# Design review: a nanobody against ribosomal protein L22

The starting design was a 120-residue nanobody (VHH) directed at the eukaryotic 60S ribosomal protein L22. Residues are numbered sequentially along each chain, not by an antibody scheme.

Target sequence: MVSTATKTRPAAKAGKGKTQKSTQKYIINASQPTNDKIFDPAAFATFLQSRIKVDGRTGNLGDNITVTDLKDGKIEVVSHQEFSGRYLKYLTKKFLKKQQLRDWLRVVSTSKGVYELRFYNVVGEGDEEDDE

Starting nanobody: QVQLQESGGGLVQPGGSLRLSCAASGSNILIPVMGWYRQAPGKQREQVATISRPGSTDYADSVKGRFTISRDNAKNTVYLQMNSLKPEDTAVYYCNAFILTRGIRKGDSWGQGTQVTVSS

Co-folded model of the target and the binder:
Amino acid sequence: MVSTATKTRPAAKAGKGKTQKSTQKYIINASQPTNDKIFDPAAFATFLQSRIKVDGRTGNLGDNITVTDLKDGKIEVVSHQEFSGRYLKYLTKKFLKKQQLRDWLRVVSTSKGVYELRFYNVVGEGDEEDDE
Amino acid sequence: QVQLQESGGGLVQPGGSLRLSCAASGSNILIPVMGWYRQAPGKQREQVATISRPGSTDYADSVKGRFTISRDNAKNTVYLQMNSLKPEDTAVYYCNAFILTRGIRKGDSWGQGTQVTVSS
């Protein structure tokens, strides 16, 4: 039996009197378009590193937000500050537009904090599902 | 149906340069990989250079440092800048594109070829 069922997320509460610095982890799975050689995960990671705003400024990630190309077409974003999945989805769509892939790929939330880049279907994939 | 239109071949002296172009036309296509292949008389067609949509390149050893492949994704056009040409570069050069259509793979499409002749 499980003596402790601890989640990977740290419990908040330090000696500063409030919940602080909860860690949020996001995965963008671009494995299919990467394997199809239309998407460059390294270029996407670089784009995120340059475009994520911290304190209203781009290029200001420091130790608070880490963007990692995980290999095999997945990109991980780990944040120790407030960073929404909605913001990540927005930046992902912006990158797709710059790469002229917006007509071909949609960003689908597959579970909390996990997004997948999927091709639009010619016939049946008109459904878009956003992460709330 | 995808159509590939090559241009830029011709006769050039050794040490000279040529720039090949190939434009892919068609509606609702995405082209993950474009490239150039060549075939000299009596030989099999061989890869010269390929370039993926993000820009990753691969070159035959015999052309590294002399040829440069590039592409313009907005125009679905691939280019091959050929410098320091040698007689052994003489061949018919073929444009190749691997095509996707809305999640359906179409496979390779080929141009009709353009002759490159390097001769005194």

The nanobody sat mainly on target loops. In CDR1, its L30 rested against target I38, L101 and W104, its P32 against I38 and its V33 against K37. In CDR2, binder S52 met target K37, and binder P54 lay along the target stretch from K37 to D40. Between them, binder R53 touched target I38 and L101 and hydrogen-bonded to the backbone of K37 and Q99. In CDR3, binder L100 met target F119, and binder R102 hydrogen-bonded to the backbone of target D103.

Every structure and outcome here was computed from models of the interface, and none was measured. All replacements were in the binder, each mutant being built on the running best.

## 1. N28W and P32W

N28W with P32W gave what was likely a far poorer binder than the running best. Binder N28 had only grazed target W104, while P32 had sat against target I38. The mutant could not be placed reliably, so its new contacts were unknown. Two bulky indoles, one replacing a proline that restrained the backbone, may have distorted CDR1.

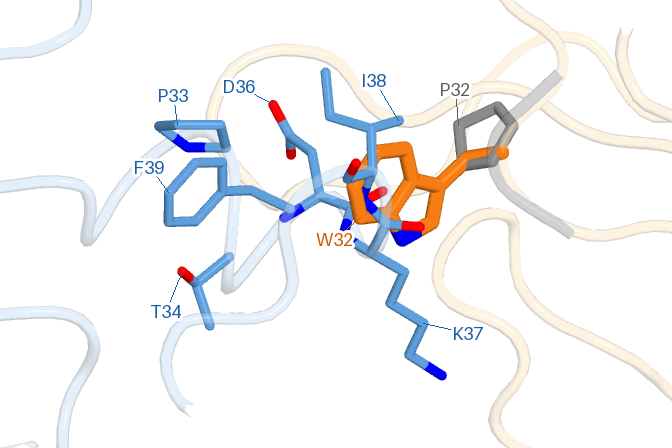
P32W laid onto the earlier pose near target K37, I38 and F39, with the old side chain gray, the new one orange and target residues blue. Only one of the repeated predictions is pictured each time, with dashes for its possible hydrogen bonds; the text counts only contacts that most of the models share.

## 2. L30F

Predicted affinity following L30F turned out much lower. The binder's leucine had nestled among target I38, L101 and W104, and with phenylalanine there the model found no convincing pose. Both side chains are hydrophobic, so this lone replacement suggested that shape mattered: a broad, rigid ring may not fit where a branched chain did.

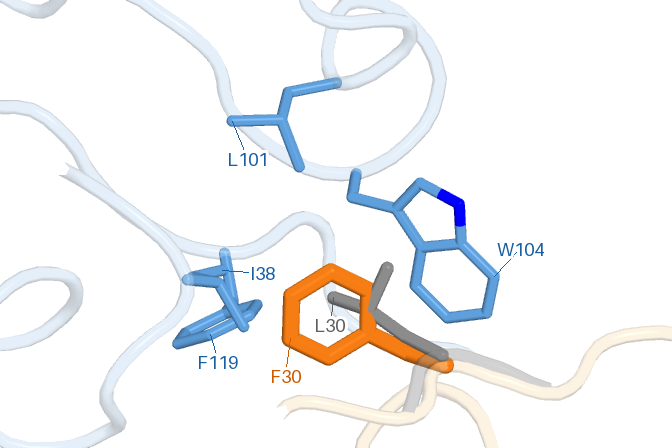
L30F overlaid on the earlier pose, among target I38, L101, W104 and F119.

## 3. L30Y, P32V and S52L

The L30Y, P32V and S52L mutant was modelled as a far weaker binder than the running best, with no dependable placement. Binder L30 and P32 had both contacted target I38, and S52 had contacted K37. Tyrosine plausibly repeated the problem of phenylalanine, although losing the proline or enlarging the serine could also have contributed.

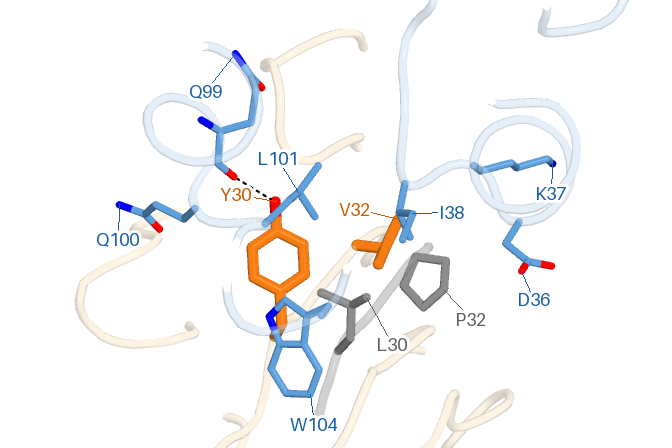
L30Y and P32V, with target K37, I38, L101 and W104.

## 4. R102Y

R102Y left the design likely on par with the running best. The binder's arginine had hydrogen-bonded to the backbone of target D103, whereas tyrosine lay against target W104, Y120 and V122. Elsewhere, binder R53 gained a hydrogen bond to the backbone of target Q100, and binder L30 lost touch with target L101. The gains and losses appeared to cancel, and the replacement was not kept.

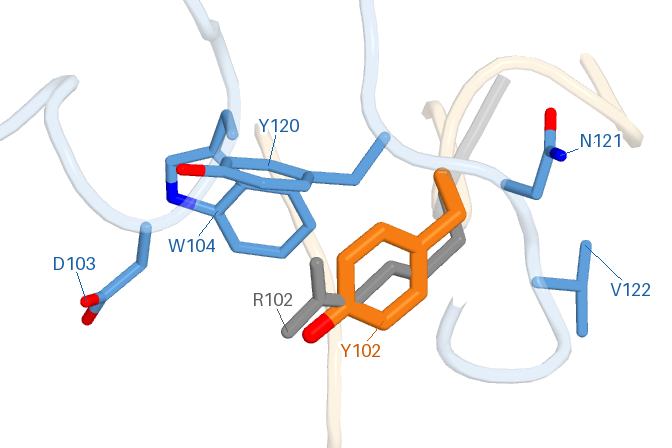
R102Y, with target D103, W104, Y120 and V122.

## 5. S52T, L100I and K106R

Computed affinity following S52T, L100I and K106R turned out higher. Binder T52 kept the serine's contact with target K37, while binder I100 only brushed target W104 and F119, a looser hold on F119 than leucine's. Binder K106 had had no consistent partner, but arginine formed a salt bridge with target D36, an acidic residue in a helix.

The guanidinium group pairs well with a carboxylate, making that bridge an attractive explanation, though no mutant isolated it. All three replacements were carried forward.

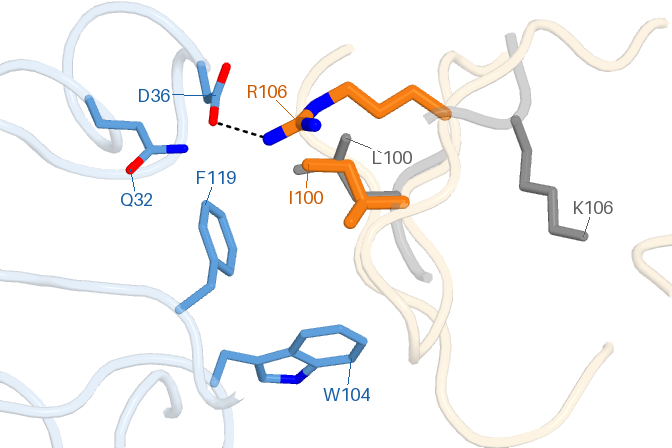
L100I and K106R, with target Q32, D36, W104 and F119.

## 6. T52Y, P54E and R102M

The T52Y, P54E and R102M mutant was predicted to bind far more weakly than the running best, and its position on the target was uncertain. Binder T52 had met target K37, P54 had covered K37 through D40, and R102 had bonded to the D103 backbone while touching W104 and V123. Tyrosine may have crowded CDR2, glutamate risked repulsion from target D40, and methionine could not supply arginine's side-chain hydrogen bonds. Their shares could not be separated.

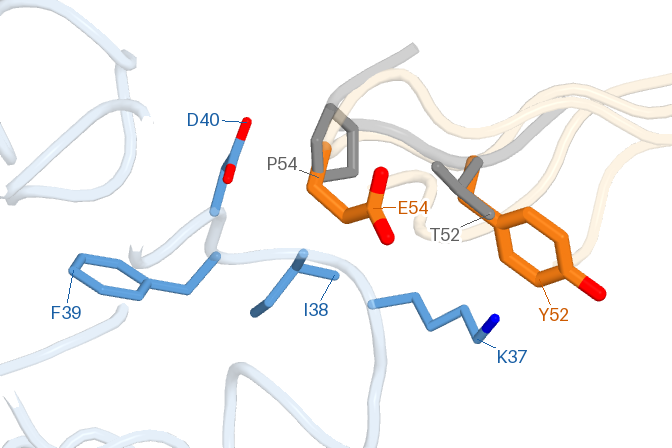
P54E and T52Y beside target K37, I38, F39 and D40.

## 7. N28D, P32V and R102Y

N28D, P32V and R102Y together made a likely much poorer binder than the running best. No trustworthy pose emerged to replace the earlier contacts of binder N28 with target W104, P32 with K37 and I38, and R102 around D103. Since R102Y alone had been neutral in the starting design, suspicion fell more on CDR1, which gained a negative charge and lost its proline.

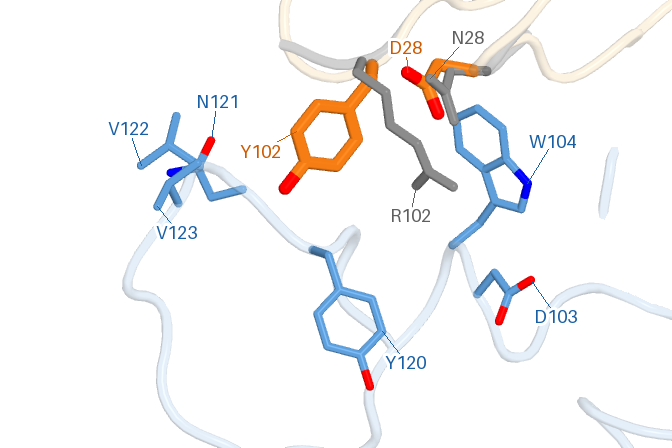
R102Y and N28D, with target D103, W104, Y120 and V122.

## 8. L30E and T52E

Modelled affinity following L30E and T52E fell sharply, and the complex had no well-defined arrangement. Binder L30 had lain against target I38 and W104, a nonpolar setting in which a carboxylate would probably be costly to bury. A glutamate in place of binder T52 might have paired with target K37, but nothing showed that it did.

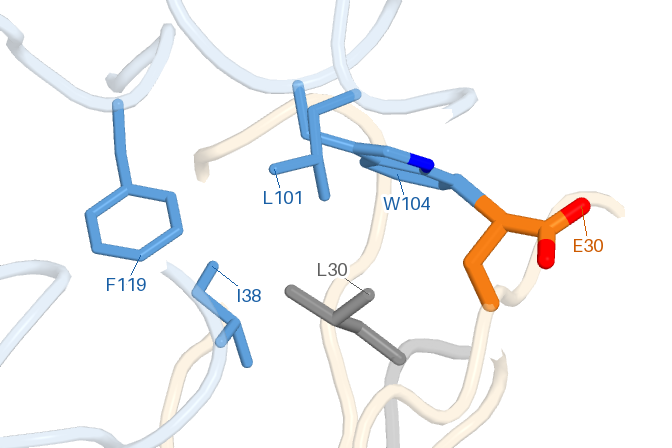
L30E among target I38, L101, W104 and F119.

## 9. I104L

The I104L mutant was predicted to be a stronger binder than the running best. Binder residue 104 rested against target F119, on a strand, both before and after, so the contacts did not explain the gain. Leucine branches one carbon farther from the backbone than isoleucine and may have suited the ring or the CDR3 conformation better. The replacement was carried forward.

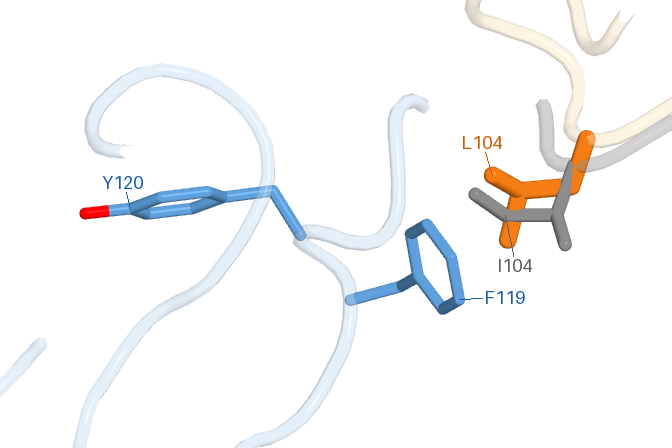
I104L beside target F119 and Y120.

## 10. I29R, L30Y and R102L

With I29R, L30Y and R102L, the design likely bound far less well than the running best and could not be docked convincingly. Binder I29 had skimmed target W104, and L30 had contacted I38, W104 and F119. Binder R102 had touched target D103 and W104, with a backbone hydrogen bond that leucine's side chain could not make. A ring at position 30 was again a plausible cause, though not the only one.

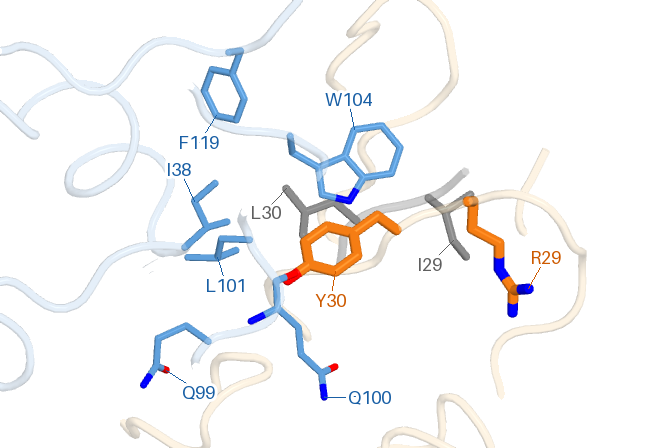
L30Y and I29R, with target I38, L101, W104 and F119.

## 11. I29R, V33L and P54F

Expected affinity following I29R, V33L and P54F was much lower, with no credible pose. Binder I29 and V33 had only lightly touched target W104 and K37, respectively, whereas P54 had fitted along K37 through D40. Exchanging that compact, rigid residue for phenylalanine may have spoiled the fit, although peripheral residues can also matter by shaping a loop.

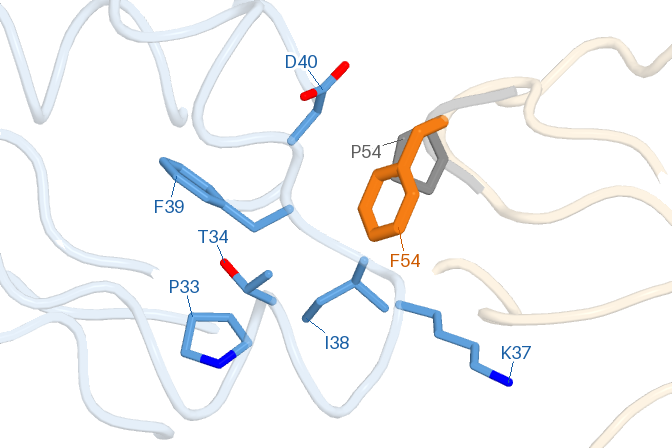
P54F superimposed on the earlier pose, beside target K37, I38, F39 and D40.

## 12. L30F and P32Y

The L30F and P32Y mutant was computed to be a far weaker binder than the running best, and its placement was unresolved. Binder L30 had met target I38, W104 and F119, and P32 had met K37 and I38. Two aromatic rings around target I38 probably demanded too much room. L30F had already produced a large predicted loss alone, so little could be concluded about P32Y.

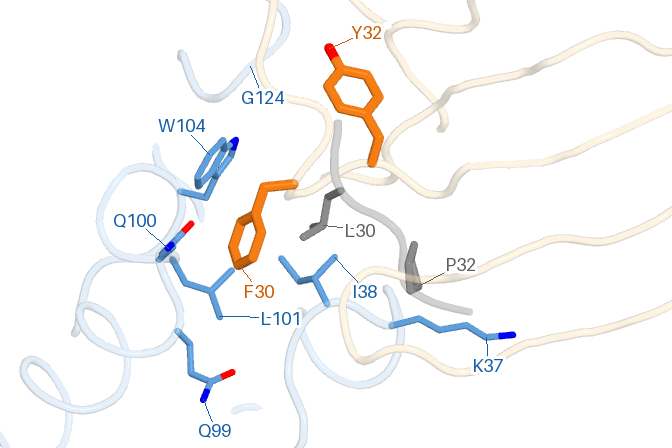
L30F and P32Y, with target K37, I38, L101 and W104.

## 13. N28G and R53Y

N28G with R53Y yielded a likely better binder than the running best. Binder G28 grazed target W104, as asparagine had. Binder Y53 retained arginine's contacts with target I38 and L101 and the hydrogen bond to the Q99 backbone, and added one to the Q100 backbone. Binder R102 lost its packing against target D103 but kept its hydrogen bond.

Tyrosine seemed well matched to this spot, offering a ring for the aliphatic side chains and a hydroxyl for the backbone. Glycine might also have relaxed CDR1, so the credit remained shared. Both were carried forward.

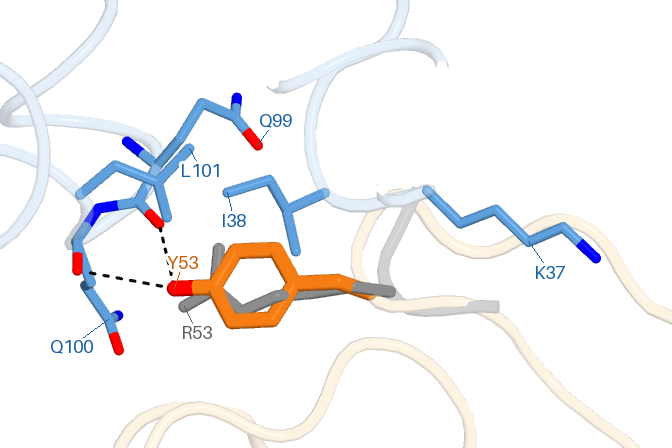
R53Y, with target I38, Q99, Q100 and L101.

## 14. L30F and R102H

Predicted affinity following L30F and R102H dropped steeply. Binder F30 touched target I38 and W104 but exchanged F119 for L101. Binder H102 stayed against target W104 without the hydrogen bond to D103. Binder I100 gained contact with target F119, and binder L104 with N121, while binder P32 lost target K37 and framework residue A74 lost a backbone hydrogen bond to target Q100. This pattern suggested that the binder had shifted, perhaps to accommodate the phenylalanine.

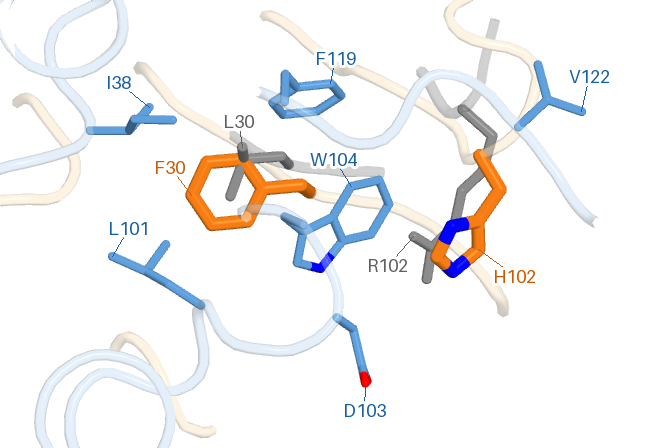
L30F and R102H, with target I38, L101, D103, W104 and F119.

## 15. G28M, Y53V and R102M

The G28M, Y53V and R102M mutant was modelled as much weaker in binding than the running best. Binder M28 still only skimmed target W104. Binder V53 kept target I38 and made a main-chain hydrogen bond with K37, but gave up L101 and the bonds to Q99 and Q100. Binder M102 retained target W104 without the D103 bond, while binder V33 lost target K37 and P54 lost F39. The shorter reach at 53 and the missing polar groups plausibly loosened the interface together.

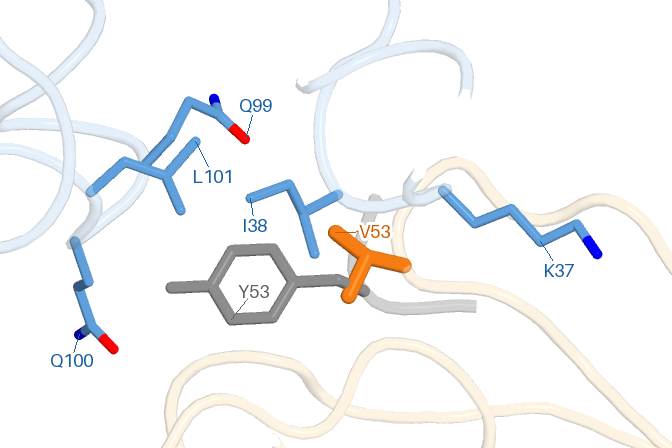
Y53V, with target K37, I38, Q99, Q100 and L101.

## 16. T52S, Y53R and G107P

T52S, Y53R and G107P produced a likely far poorer binder than the running best. Binder S52 touched target K37 more lightly than threonine had. Binder R53 recovered its main-chain bond with target K37 and kept I38, L101 and the Q99 bond, but lost the Q100 bond. Binder residue 107 had no steady target contact as either glycine or proline. The two reversions may have undone earlier gains, and proline may have strained CDR3.

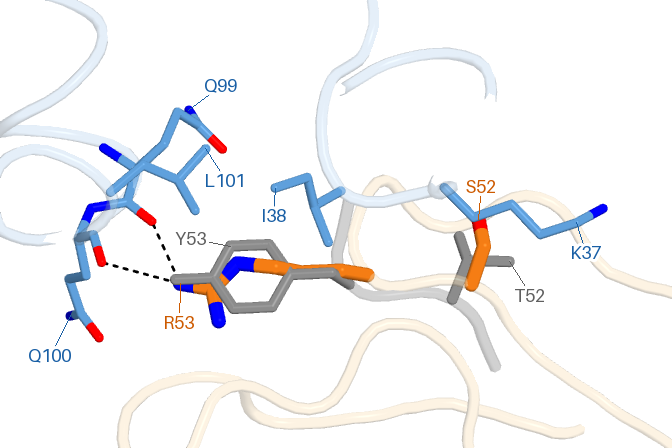
Y53R and T52S, with target K37, I38, Q99, Q100 and L101.

## What this target wants from a binder

The best design overall was mutant 13, carrying N28G, S52T, R53Y, L100I, I104L and K106R. It had a confidently modelled interface and was predicted to bind far better than the start.

Final nanobody: QVQLQESGGGLVQPGGSLRLSCAASGSGILIPVMGWYRQAPGKQREQVATITYPGSTDYADSVKGRFTISRDNAKNTVYLQMNSLKPEDTAVYYCNAFIITRGLRRGDSWGQGTQVTVSS

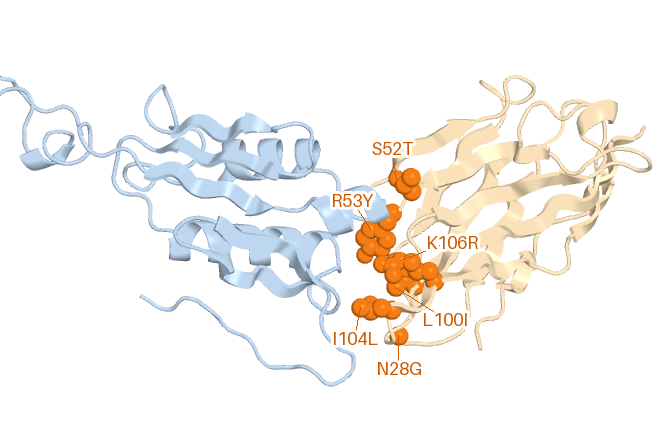
The whole final complex, with the target pale blue, the binder pale orange and side chains that differ from the start as orange spheres.

The predictions favored aliphatic side chains against the target's hydrophobic surface: binder L30 against I38, W104 and F119, and binder L104 against F119. These two leucines had the clearest support, from single replacements. Along the target loop from K37 to D40, the favored design kept compact residues, namely binder P32, V33, T52 and P54.

Around that core, the predictions favored side chains able to reach polar partners. Binder Y53 covered target I38 and L101 while bonding to the Q99 and Q100 backbone, and binder R106 paired with target D36, though each arrived with other replacements. Binder R102 bonded to the target D103 backbone, but tyrosine there was an even trade in the starting design.

The clearest thing to avoid was phenylalanine at binder position 30. Tyrosine or glutamate there, loss of either proline at 32 or 54, large residues at 52 and valine at 53 also accompanied large predicted losses, but only in combinations, so each remained a caution rather than an established cause.